Mutations at the interface of a minibinder designed against an Azotobacter vinelandii protein

The starting design is a helical minibinder of 75 residues, modelled with its third and fourth helices against its target, the uncharacterized protein in the nifU 5' region of Azotobacter vinelandii. All structures and changes in binding described here come from computation, not measurement.

Target sequence: MITLTESAKSAVTRFISSTGKPIAGLRIRVEGGGCSGLKYSLKLEEAGAEDDQLVDCDGITLLIDSASAPLLDGVTMDFVESMEGSGFTFVNPNATNSCGCGKSFAC

Starting design: PGLYEIAKALWPILEEYEKENFERALRLVEREARKYIEDEEKIRRLLRSLRFLYRQQGGEVEEDMFKMYFINIVN

Predicted complex (target, then binder):
Amino acid sequence: MITLTESAKSAVTRFISSTGKPIAGLRIRVEGGGCSGLKYSLKLEEAGAEDDQLVDCDGITLLIDSASAPLLDGVTMDFVESMEGSGFTFVNPNATNSCGCGKSFAC
Amino acid sequence: PGLYEIAKALWPILEEYEKENFERALRLVEREARKYIEDEEKIRRLLRSLRFLYRQQGGEVEEDMFKMYFINIVN
Repeated sequence: MITLTESAKSAVTRFISSTGKPIAGLRIRVEGGGCSGLKYSLKLEEAGAEDDQLVDCDGITLLIDSASAPLLDGVTMDFVESMEGSGFTFVNPNATNSCGCGKSFAC
Repeated sequence: PGLYEIAKALWPILEEYEKENFERALRLVEREARKYIEDEEKIRRLLRSLRFLYRQQGGEVEEDMFKMYFINIVN
């Protein structure tokens, strides 16, 4: 199960509120496994899909498609503010160092 | 206009020029954002954060990621 920090929840809530639209949830997608590691994408959805996994995080509904669900298990999503900039981070204890930029996926 | 409407106005600039030259796209976004945002540190944070986002997204920033970053950085 994915976990959102209080900072991440605050950031998502602020964005949802800013839209002024009826938002069904936040879609989280994960793909990759190449040299750059996993790629995480966030999108607000006005409606969920039939095969979405729904996760409630203190009133925030996460919409997770079946391909992404196993890759998000145990992930902590945080919104960090630093001198280098602000942004979402994803700490995934199930991810190991990936290798194989066009070579091998058995690292 | 509210921050969401500002983000909506800025997105086409990034989307159009990002494919050609991301640093130029950022400069154009900065110029437009300065019409609404006076805090110099927020502008600097926005630009640094968008560069980080660009790299995280593999060289193509997604619309809702841009808007979410904008809203939370310049609030």

The binder's fourth helix lies across a target helix bearing Ala11, Arg14 and Phe15 and strands bearing Leu42, Phe79 and Phe88. Its third helix meets the target's turn from Met83 to Ser86. Each round mutates the template, meaning the best design so far.

Round 1 tests E62Y/I73Y. In the template, the loop residue Glu62 hydrogen-bonds to target Ser41, and Ile73 in the fourth helix rests on target Ser86. The pair comes out slightly behind in the prediction and is not kept. Tyr62 hydrogen-bonds to target Lys39, while Tyr73 reaches target Phe79 and bonds to the backbone of Val80, Ser86 and Gly87. Losing the Ser41 bond, and another between binder Arg48 and target Met83, may offset these gains, but the two mutations cannot be judged separately.

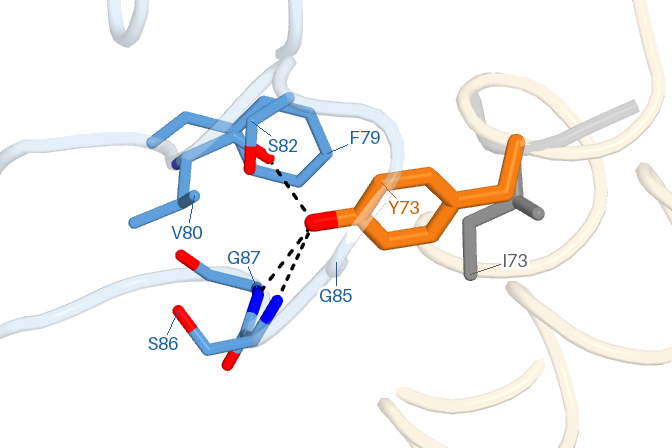
I73Y, with the old side chain in gray, the new one in orange and target residues, including Phe79, Val80, Ser86 and Gly87, in blue. In every panel, a dashed line is a polar contact in that particular model; the text goes by what most predictions agree on, which may be fewer bonds.

Round 2 makes N72L in the fourth helix, where Asn72 hydrogen-bonds to target Arg14 and the backbone of Ala11 and also touches Phe79. Computed binding goes down, and the template stands. Leu72 lies among target Phe15, Phe79 and Phe88, and binder Tyr4 loses its contacts with the target helix. Leucine suits aromatic neighbors, but the added nonpolar contact apparently does not repay the loss of the amide's hydrogen bonds.

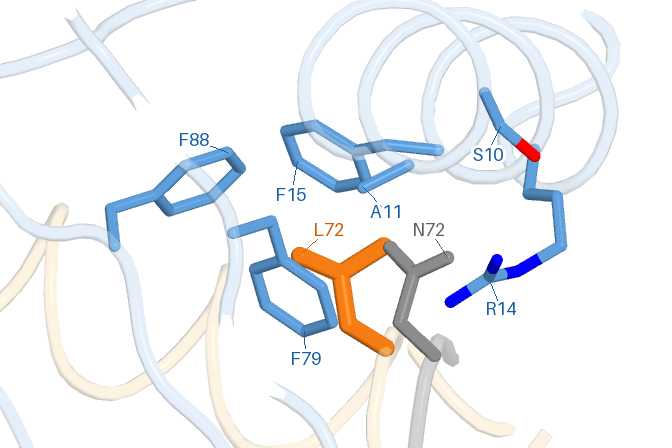
N72L beside target Ala11, Arg14, Phe15, Phe79 and Phe88.

Round 3 introduces E20R in the first helix, at a glutamate with no lasting target contact. The predicted effect is neutral, and the mutation is dropped. Arg20 also stays clear of the target, which probably explains why reversing the charge matters so little.

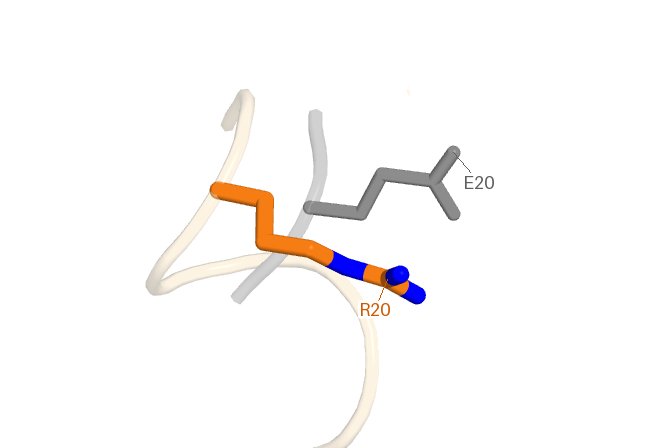
E20R, with no target residue near enough to be drawn.

Round 4 combines D39S/N72L. Binder Asp39 sits in a loop without steady target contact, while Asn72 bonds to target Ala11 and Arg14. By the model, this design is less likely to bind, so neither mutation is retained. Ser39 finds no partner, and Leu72 touches target Ala11, Arg14, Phe79 and Phe88 without hydrogen bonds. Given round 2, the leucine is the likelier cause.

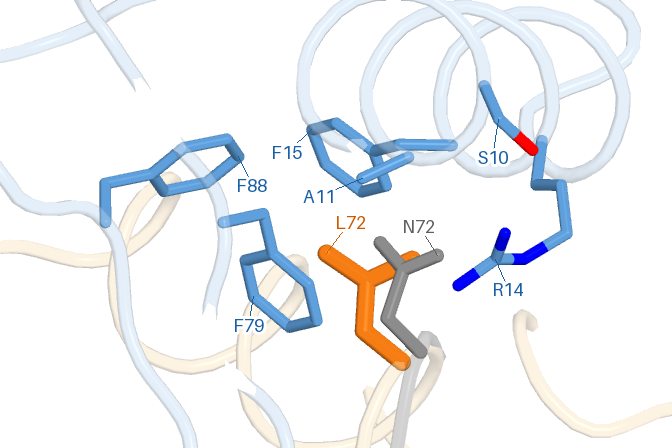
N72L, from the D39S/N72L pair, with target Ala11, Arg14, Phe79 and Phe88.

Round 5 tries K67L in the fourth helix, where Lys67 leans against target Phe15. Computed binding is about the same, and the lysine stays. Leu67 meets the same ring, suggesting that either side chain supplies enough hydrocarbon for this contact and that the charge contributes little.

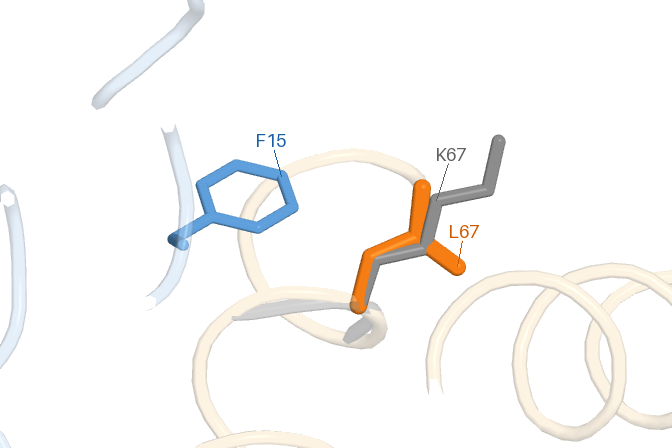
K67L next to target Phe15.

Round 6 pairs M68F/N75Q. Met68 in the fourth helix nestles among target Phe15, Leu42 and Phe88, and the binder's terminal Asn75 touches target Arg14. The design comes out level with the template, which is retained. Phe68 keeps the methionine's partners and adds target Ala11, Val12 and Phe79, while Gln75 remains against Arg14. This hydrophobic patch seems to have room for a ring, although the wider contact brings no evident benefit.

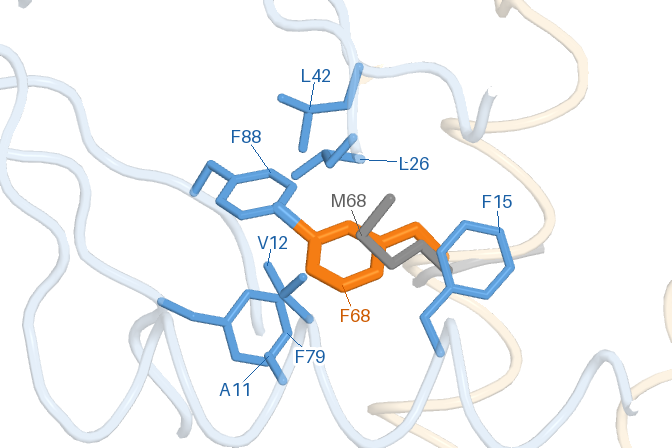
M68F among target Ala11, Val12, Phe15, Leu42, Phe79 and Phe88.

Round 7 makes I71Y in the fourth helix, replacing an isoleucine that lies on target Arg14, Phe15 and Ser18. The predicted effect is negative, and Ile71 is kept. Tyr71 touches the same residues, but binder Asn72 loses its hydrogen bond to target Arg14, and binder Asp64 parts from target Phe15. The larger ring may disturb the seating of its neighbors.

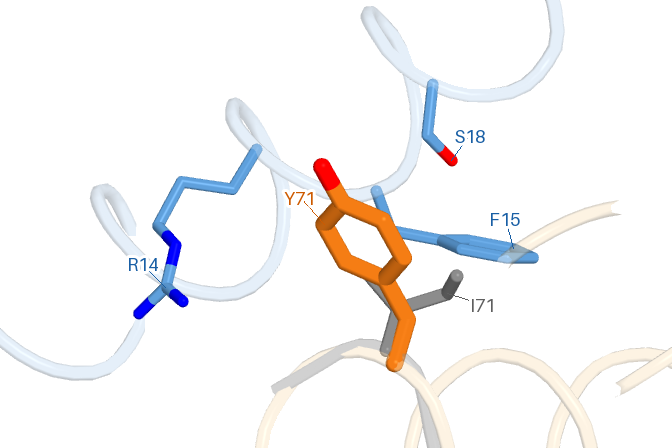
I71Y against target Arg14, Phe15 and Ser18.

Round 8 tests F52M in the third helix, where Phe52 only grazes target Phe88. Computed binding goes up, and this design becomes the template. Met52 settles against target Gly85, and binder Arg45 gains a hydrogen bond to the backbone of target Ser82. A flexible methionine may fit beside this turn more easily than a rigid ring, particularly where glycine leaves the backbone accessible.

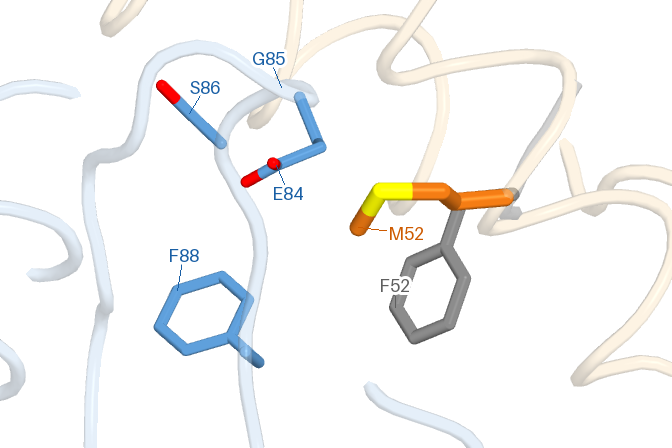
F52M near target Glu84, Gly85, Ser86 and Phe88.

Round 9 applies K67L/N72L, replacing the lysine on target Phe15 and the asparagine bonded to target Ala11 and Arg14. The pair falls behind in the prediction and is discarded. Leu67 preserves the Phe15 contact, while Leu72 again trades hydrogen bonds for nonpolar contact. Since K67L alone is neutral in round 5, the loss probably comes from N72L.

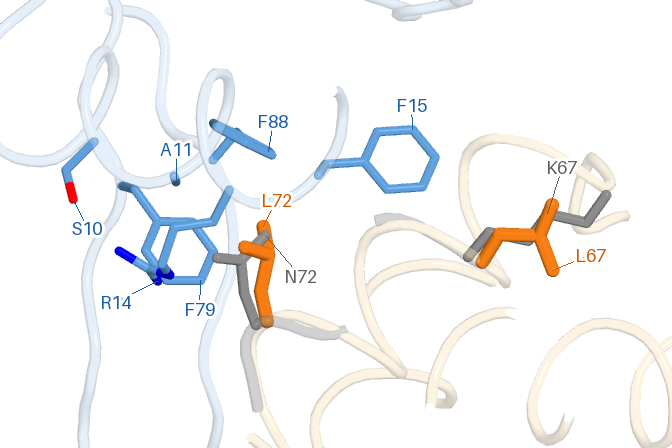
K67L/N72L with target Ala11, Arg14, Phe15, Phe79 and Phe88.

Round 10 introduces R45Y/N75Q. Arg45 in the third helix bonds to the backbone of target Ser82, and binder Asn75 rests on target Arg14. The design is slightly more likely to bind, by the model, and both mutations enter the template. Tyr45 lies along the target's turn, hydrogen-bonding to the backbone of Ser82, Gly85 and Ser86 and to the Ser86 side chain. Gln75, longer than asparagine, adds a hydrogen bond to target Arg14. Either change could account for the small gain.

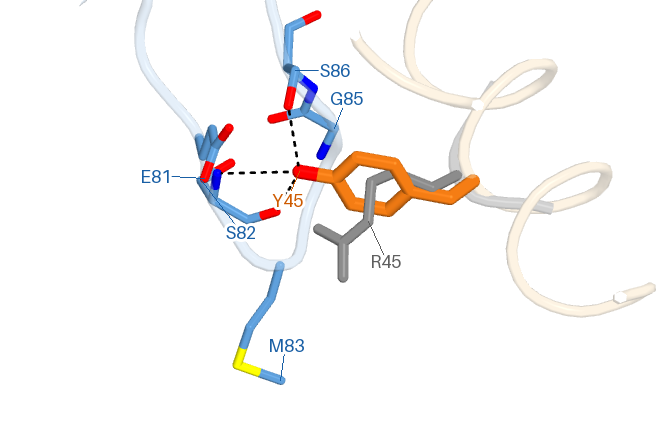
R45Y beside target Ser82, Gly85 and Ser86.

Round 11 makes Y45S, removing the tyrosine that bonds to target Ser82, Gly85 and Ser86. Computed binding is essentially unchanged, and the template keeps Tyr45. Ser45 merely brushes target Ser86, so the contacts do not readily explain the result. The tyrosine's bonds may be worth less than they appear, though this does not establish Gln75 as the source of the previous gain.

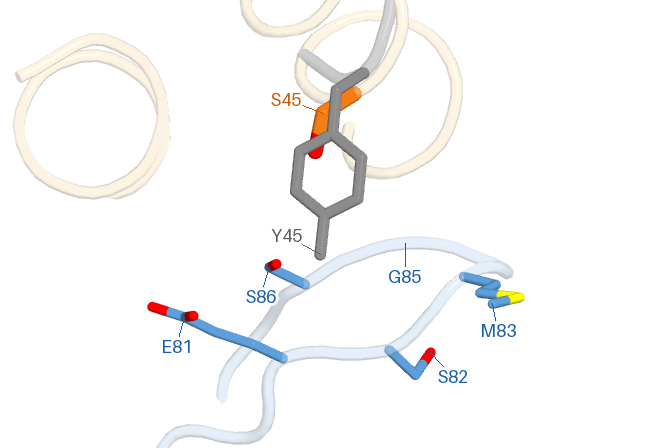
Y45S beside target Ser82, Gly85 and Ser86.

Round 12 tries I71N, at the isoleucine spanning target Arg14, Phe15 and Ser18. The mutant comes out behind in the prediction and is set aside. Asn71 reaches only Phe15, and binder Glu60 and Glu62 lose the salt bridges they make with target Lys39 in this template. Together with round 7, this suggests that position 71 suits a nonpolar side chain of moderate size.

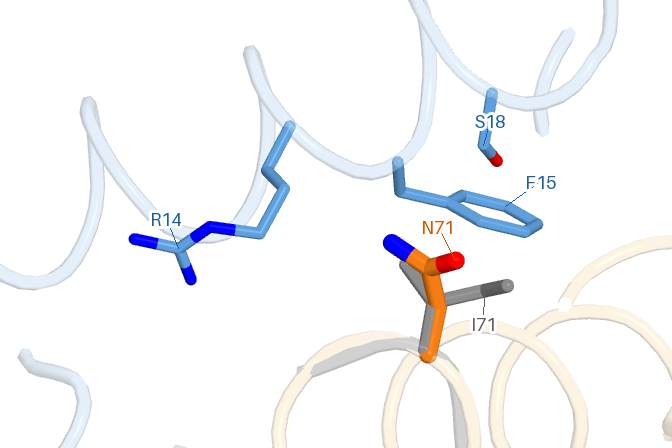
I71N against target Arg14, Phe15 and Ser18.

Round 13 tests M65Y in the fourth helix, where Met65 touches target Leu42. The predicted effect is slightly positive, and the mutation is carried forward. Tyr65 extends over target Tyr40, Ser41, Leu42 and Phe88 and hydrogen-bonds to the Tyr40 backbone. Tyrosine plausibly suits this strand because its ring covers nonpolar surface while its hydroxyl can satisfy a backbone group.

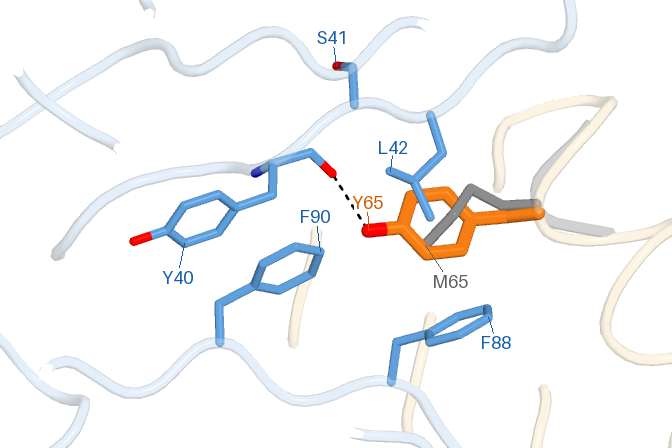
M65Y with target Tyr40, Ser41, Leu42, Phe88 and Phe90.

Round 14 places N72L on the updated template, in which Asn72 still bonds to target Ala11 and Arg14 and touches Phe79. Computed binding drops, and the asparagine remains. Leu72 contacts those residues and target Phe88, while binder Tyr65 loses its own contact with Phe88. The missing hydrogen bonds, common to every design with this leucine, are again the simplest explanation.

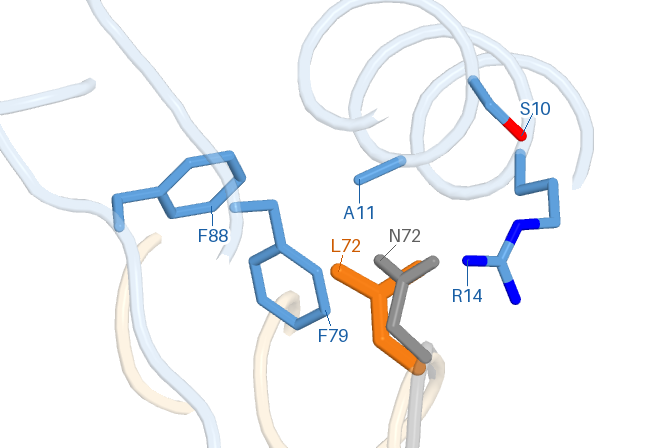
N72L near target Ser10, Ala11, Arg14, Phe79 and Phe88.

Round 15 combines N21D/K67L. Binder Asn21 lies in a loop with no persistent target contact, and Lys67 sits on target Phe15. The prediction shows no appreciable change, and neither mutation is adopted. Asp21 remains outside the interface and Leu67 keeps the Phe15 contact, consistent with tolerance at both positions.

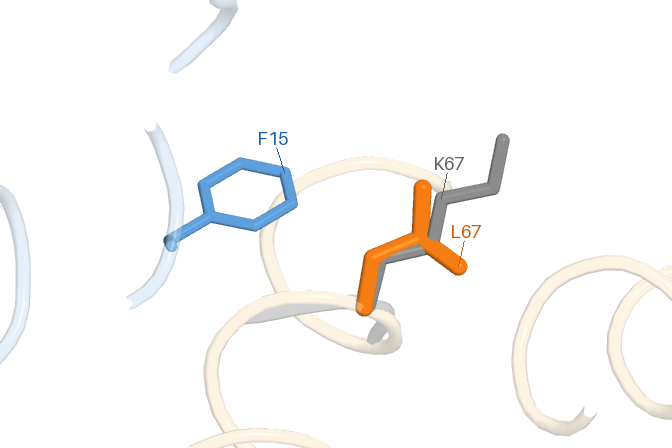
K67L, from the N21D/K67L pair, next to target Phe15.

The best design overall is the template from round 13, which carries R45Y/F52M/M65Y/N75Q. It comes out far ahead of the starting design in the prediction, and its interface is modelled with confidence.

Final design: PGLYEIAKALWPILEEYEKENFERALRLVEREARKYIEDEEKIRYLLRSLRMLYRQQGGEVEEDYFKMYFINIVQ

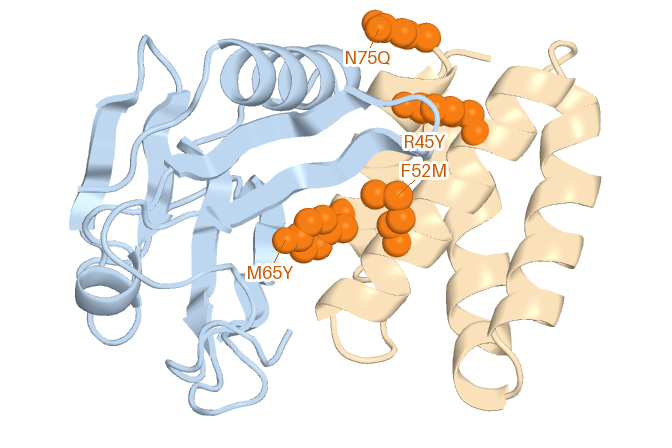
The final complex, with the target in pale blue, the binder in pale orange and the side chains that differ from the start as orange spheres.

Against this target, the predictions favor a fourth helix that combines nonpolar contact with well-placed hydrogen bonds. They favor asparagine at binder position 72, bonded to target Ala11 and Arg14, and isoleucine at 71 against the same target helix. Position 68 accepts methionine or phenylalanine among target Phe15, Leu42 and Phe88, and tyrosine at 65 adds a little along the target strand. In the third helix, methionine is preferred to phenylalanine at 52, beside target Gly85. Binder Tyr45 and Gln75 are slightly favored as a pair, although serine serves about as well at 45, and position 67 takes lysine or leucine. The predictions argue against leucine at 72, tyrosine or asparagine at 71 and, more mildly, paired tyrosines at 62 and 73, even where such mutations create new contacts.